Target, a MarR family winged helix-turn-helix transcriptional regulator from Actinomycetes: MTAMTPARTEPDLSFLLDHTSHVLRTQMSAALAEIGLTARMHCVLVHALEGERTQIQLAEIGDMDKTTMVVTVDALEKAGLAERRPSSTDRRARIIAVTDEGARRS

Starting design, a 94-residue minibinder: SKLRKYSRLLDLLKDLKKEASKGISDEEVENLAKVVKALLDYFEAMEKAHDEEAEERFKEIRENLKENLEAFIEKSDNDELKEIVKDIKFIIFN

The site was largely helical. It ran along the target from L13 to I35, a stretch rich in leucines, and took in a second patch from H42 to E50, along with A103 and the loop residue S106. The starting binder met it with its first two helices. All structures and binding outcomes here were computed, not measured in the lab.

Each candidate was compared with its parent, the best design up to that point. The first carried L13→I in helix 1 and L32→M in helix 2, and in a word, the prediction was neutral. Binder L13 had rested against target T20 and S21, whereas the isoleucine reached target L17. M32 kept the leucine's contact with target L13. Both positions stayed hydrophobic, which probably explains the tolerance, and the starting design remained the parent.

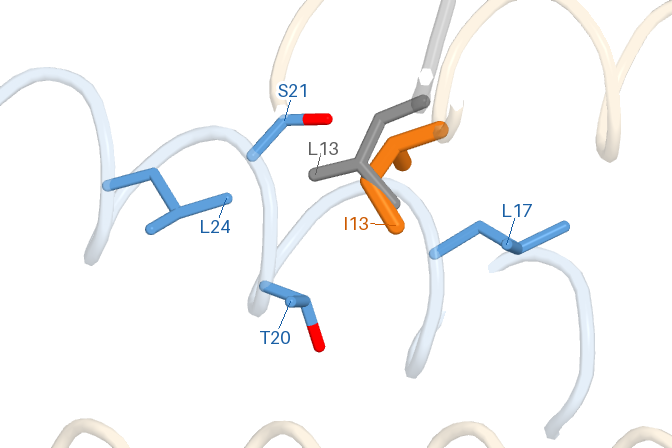
L13→I near target L17, T20, S21 and L24, with the old side chain in gray, the new one in orange and target residues in blue. The close-ups each come from a single predicted structure, whose polar contacts are dashed; the description keeps to bonds found in a majority of the models.

Predicted binding after I88→V was about the same. Neither side chain at this helix 4 position made steady contact with the target, so removing a methyl group had little to act on. The edit was not kept.

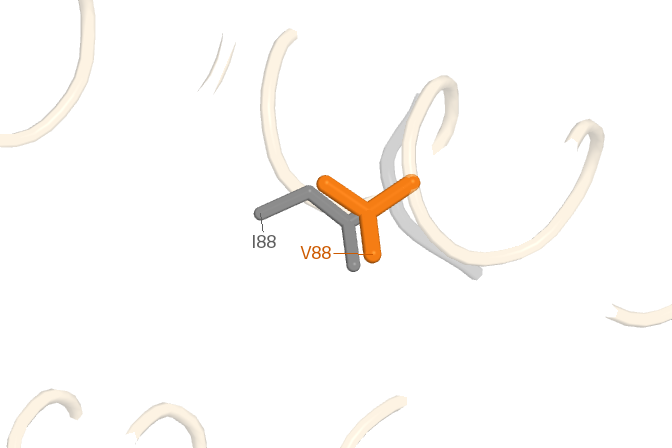
I88→V, with no target residue close enough to draw.

The binder bearing L3→Y, L13→K and L40→K fell far below the parent in the prediction and was discarded. In helix 1, binder L3 had lain against target A31, L32 and H42, and binder L13 against target T20 and S21. In helix 2, L40 had covered target H19, T20 and V23. The model could not place the edited binder reliably, so there were no new contacts to read. Burying charged lysines where leucines had been is a plausible cause, but the bulkier tyrosine may also have contributed.

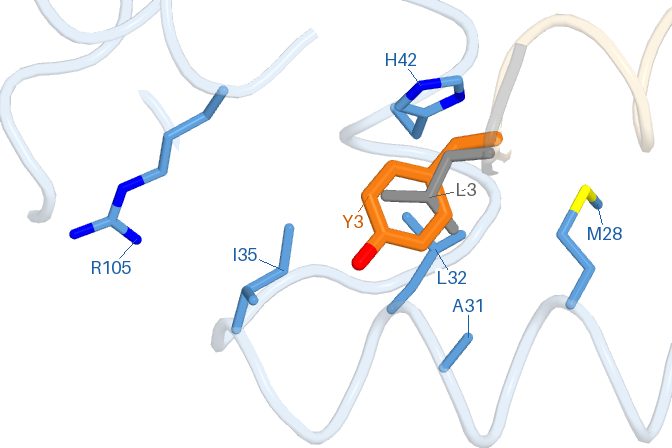
L3→Y near target M28, A31, L32, I35 and H42.

Taken together, L13→F, K17→E and F43→Y were neutral in the model and were not carried forward. Binder F13 spread across target L17, T20 and L24. E17 still touched target L17, but a salt bridge to target D18 gave way to neighboring negative charges. In helix 2, Y43 kept the contact with target L24 and the backbone hydrogen bond with target Q27, and also leaned on Q27. Added hydrophobic contact may have offset the repulsion, or neither may have mattered much.

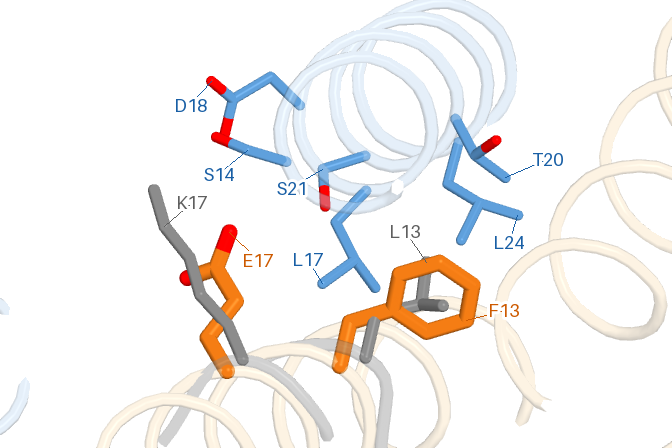
L13→F and K17→E near target L17, D18, T20, S21 and L24.

With R8→Y, computed binding was essentially unchanged. Neither the arginine nor the aromatic ring engaged the target consistently from this helix 1 position, and the parent stood.

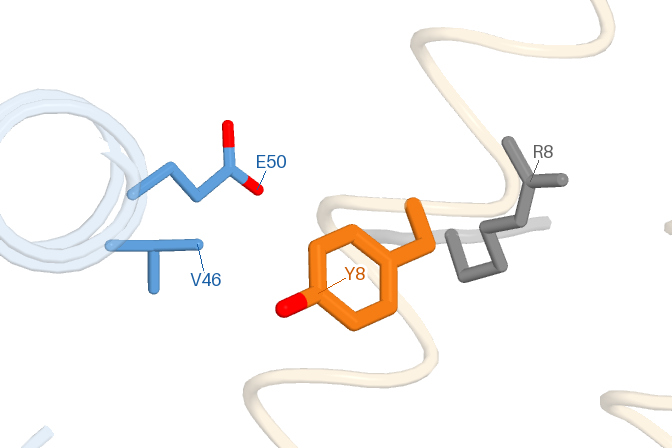
R8→Y near target V46 and E50.

The candidate with E44→K and E47→K, both in helix 2, was predicted to perform like the parent and was set aside. Position 44 only grazed target H19, V23 and Q27 with either charge. K47 still lay against target Q27 but lacked the glutamate's hydrogen bond. Binder F43 gained contact with target T20, while binder R4 and Y6 lost their hydrogen bonds to target S106 and Q27. Those polar contacts appeared dispensable here.

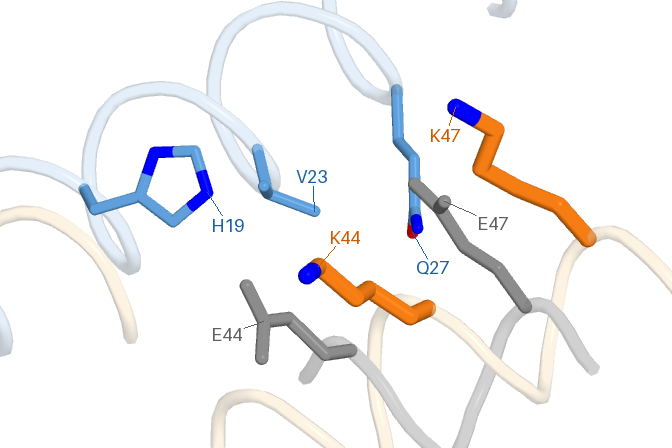
E44→K and E47→K near target H19, V23 and Q27.

The one-word forecast for F43→L, M46→R and E47→A was neutral. Binder L43 preserved the contact with target L24 and the backbone hydrogen bond with target Q27. The longer, polar R46 hydrogen-bonded to Q27, which the methionine had only brushed, while A47 nearly lost touch with it and binder Y6 lost its bond. Target Q27 seemed able to trade partners at little cost. None of the edits was retained.

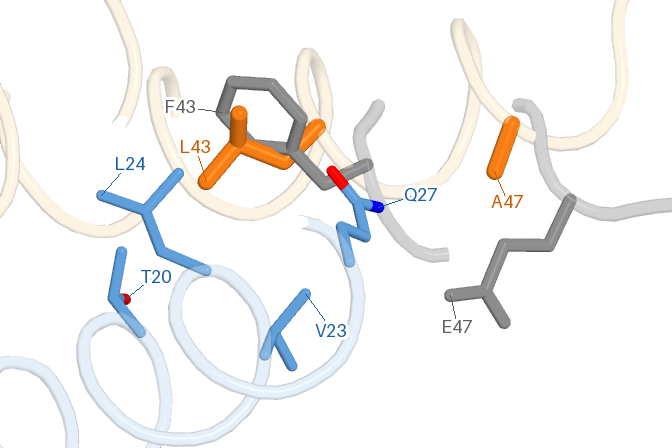
F43→L and E47→A near target T20, V23, L24 and Q27.

Binding after L10→E and L32→W was predicted to be weaker, so the parent stayed. Binder L10, in helix 1, had nestled among target S21, L24 and R25. The glutamate formed a salt bridge with R25 and touched target M28 instead. W32 still met target L13, but the whole pose shifted. Binder L13 left target S21, binder V29 left target L13, and binder Y6 lost its hydrogen bond to target Q27. Either the loss of a well-seated leucine or the tryptophan's bulk could have been responsible, and the salt bridge did not make up for it.

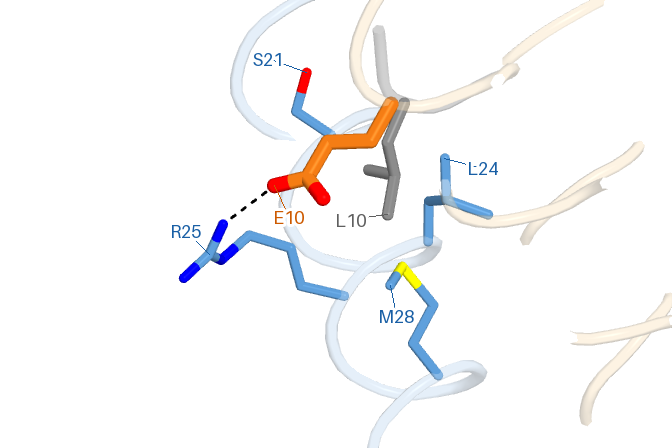
L10→E near target S21, L24, R25 and M28.

The binder carrying Y6→F, A33→E and F43→K matched the parent in the model and did not replace it. Lacking the hydroxyl, binder F6 lost the hydrogen bond to target Q27, but lay against target L24, Q27 and M28. In helix 2, A33 had skimmed target L13 and L16, whereas E33 pressed against both and target D12, and hydrogen-bonded to the backbone of target L13. K43 kept the phenylalanine's contacts, presumably using its aliphatic stem against target L24.

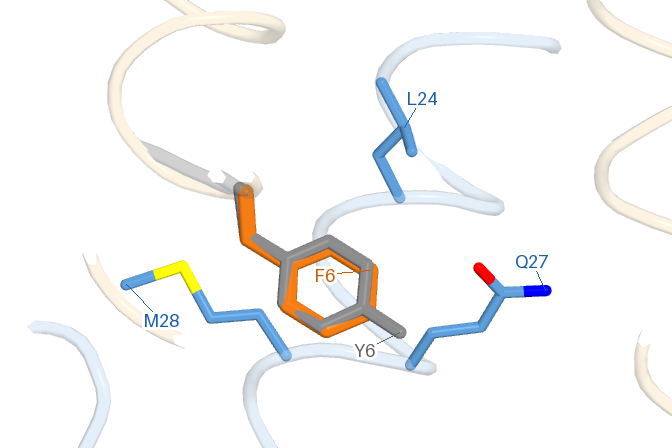
Y6→F near target L24, Q27 and M28.

Summed up in a word, M46→R alone was computed to be neutral. This time the arginine, like the methionine, only grazed target Q27, and binder E47 lost its hydrogen bond there. The parent was unchanged.

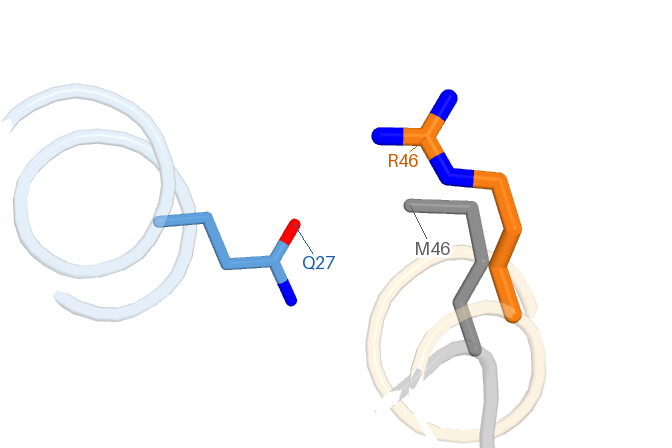
M46→R near target Q27.

After Y6→D, R8→Y and M46→R, predicted binding was stronger, and this candidate became the parent. The smaller binder D6 gave up target Q27, kept M28 and met L24. Binder Y8 now rested on target V46, a suitable nonpolar partner for its ring. R46 hydrogen-bonded to target Q27, binder E47 lost that bond, and binder F43 gained target T20. Since R8→Y and M46→R had each been neutral alone, the gain probably needed Y6→D or the combination. Shrinking position 6 may have let helix 1 settle differently, but that edit was never tested by itself.

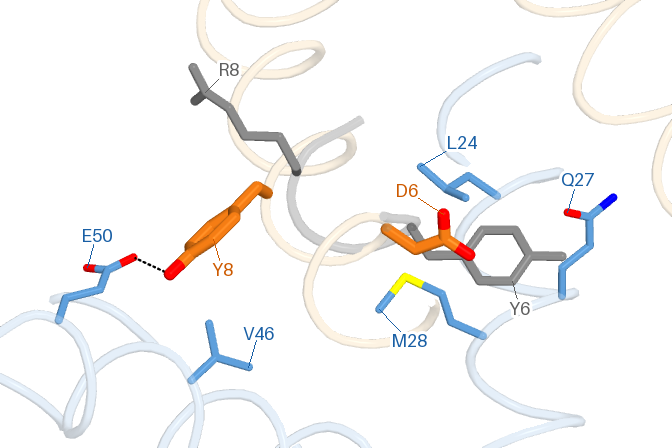
Y6→D and R8→Y near target L24, Q27, M28, V46 and E50.

The binder bearing L32→I was modelled as level with this new parent and was not kept. The isoleucine, a hydrophobe of the same size, held the contact with target L13. Binder V36 picked up target T20 without evident benefit.

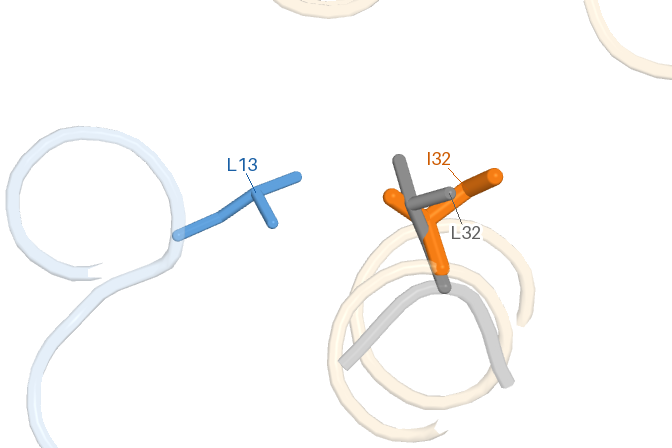
L32→I near target L13.

In a word, the prediction for S7→H was better, and the edit joined the parent. The short serine in helix 1 had scarcely reached target M28, H42, V46 and H47. The histidine fitted against target C43, V46 and H47 and hydrogen-bonded to H47, while binder L10 gained contact with target M28. As the only edit, it earned the credit, probably because its ring both filled space and offered a polar partner.

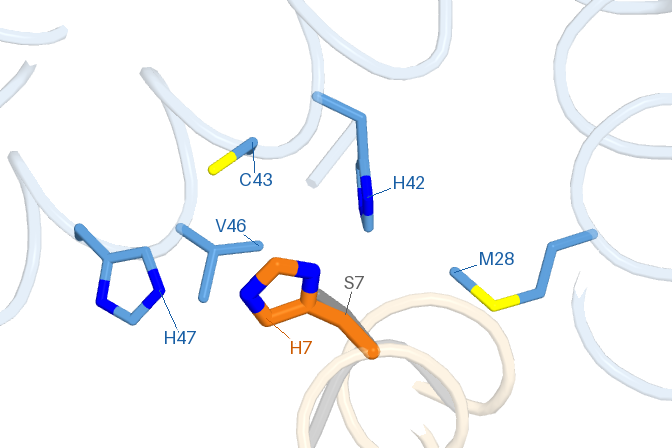
S7→H near target M28, H42, C43, V46 and H47.

Expected binding after D26→A was about the same. This helix 2 position had no lasting target contact with or without its charge, and the aspartate stayed.

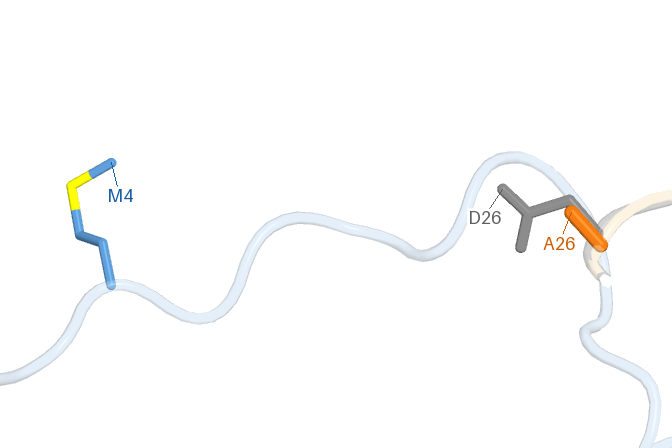
D26→A near target M4.

The candidate with I88→V, now on the updated background, was predicted to perform like its parent. The position again lay away from the interface, and the isoleucine was retained.

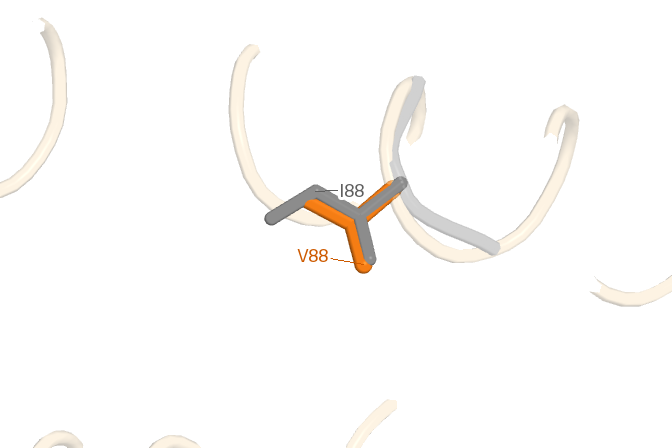
I88→V on the updated parent, with no target residue close enough to draw.

Reduced to one word, the computed outcome of D11→E and K37→Q was better, and both were kept. In helix 1, D11 had only brushed target H47, whereas the glutamate, one methylene longer, hydrogen-bonded to it. In helix 2, K37 had lain against target L16, which the glutamine hardly reached. The new hydrogen bond is an appealing explanation, but the edits were not separated.

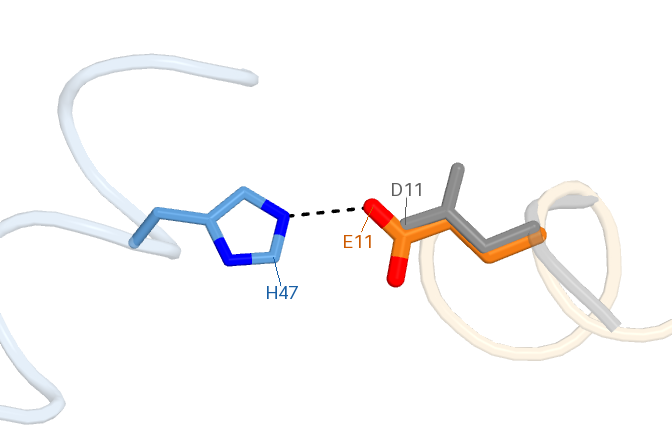
D11→E near target H47.

That candidate was the best overall. It carried Y6→D, S7→H, R8→Y, D11→E, K37→Q and M46→R, and its predicted binding was far better than the starting design's, with a confidently modelled interface.

Final design: SKLRKDHYLLELLKDLKKEASKGISDEEVENLAKVVQALLDYFEAREKAHDEEAEERFKEIRENLKENLEAFIEKSDNDELKEIVKDIKFIIFN

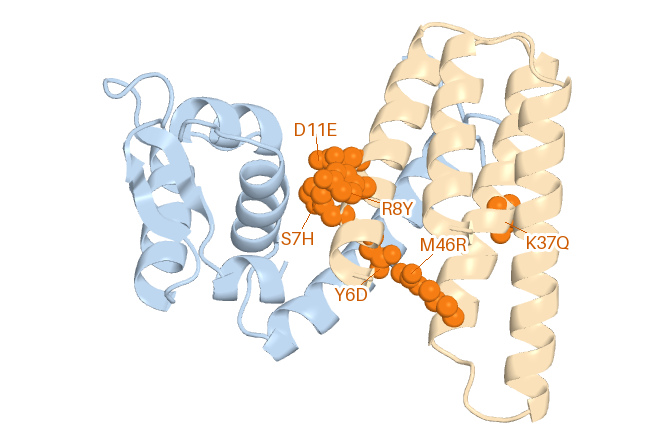
The final complex, with the target in pale blue, the binder in pale orange and side chains that differ from the start as orange spheres.

The predictions favored a hydrophobic face along the target's leucine-rich stretch. Binder L3, L10, L13 and L40 covered much of it, while binder L16, V29, L32 and V36 met target L13, L16 and L17. Binder position 13 accepted isoleucine or phenylalanine, and position 32 methionine or isoleucine. Position 43 tolerated tyrosine, leucine and lysine, all long enough to reach target L24.

The gains all involved the early part of helix 1 and added contact with the target's C43 to E50 patch. The clearest preference was histidine at binder position 7, against target V46 and H47. The model also favored, in combination with other edits, a small D6, an aromatic Y8 touching target V46 and hydrogen-bonding to target E50, and an E11 long enough to reach target H47. Binder R46 and Q37 accompanied these gains without being shown to cause them.

The predictions argued against charges at binder positions 10, 13 and 40 and large aromatics at 3 and 32, although these were only tried in groups. They offered little reward for merely reshuffling hydrogen bonds around target Q27, or for editing binder positions 26 and 88, away from the interface.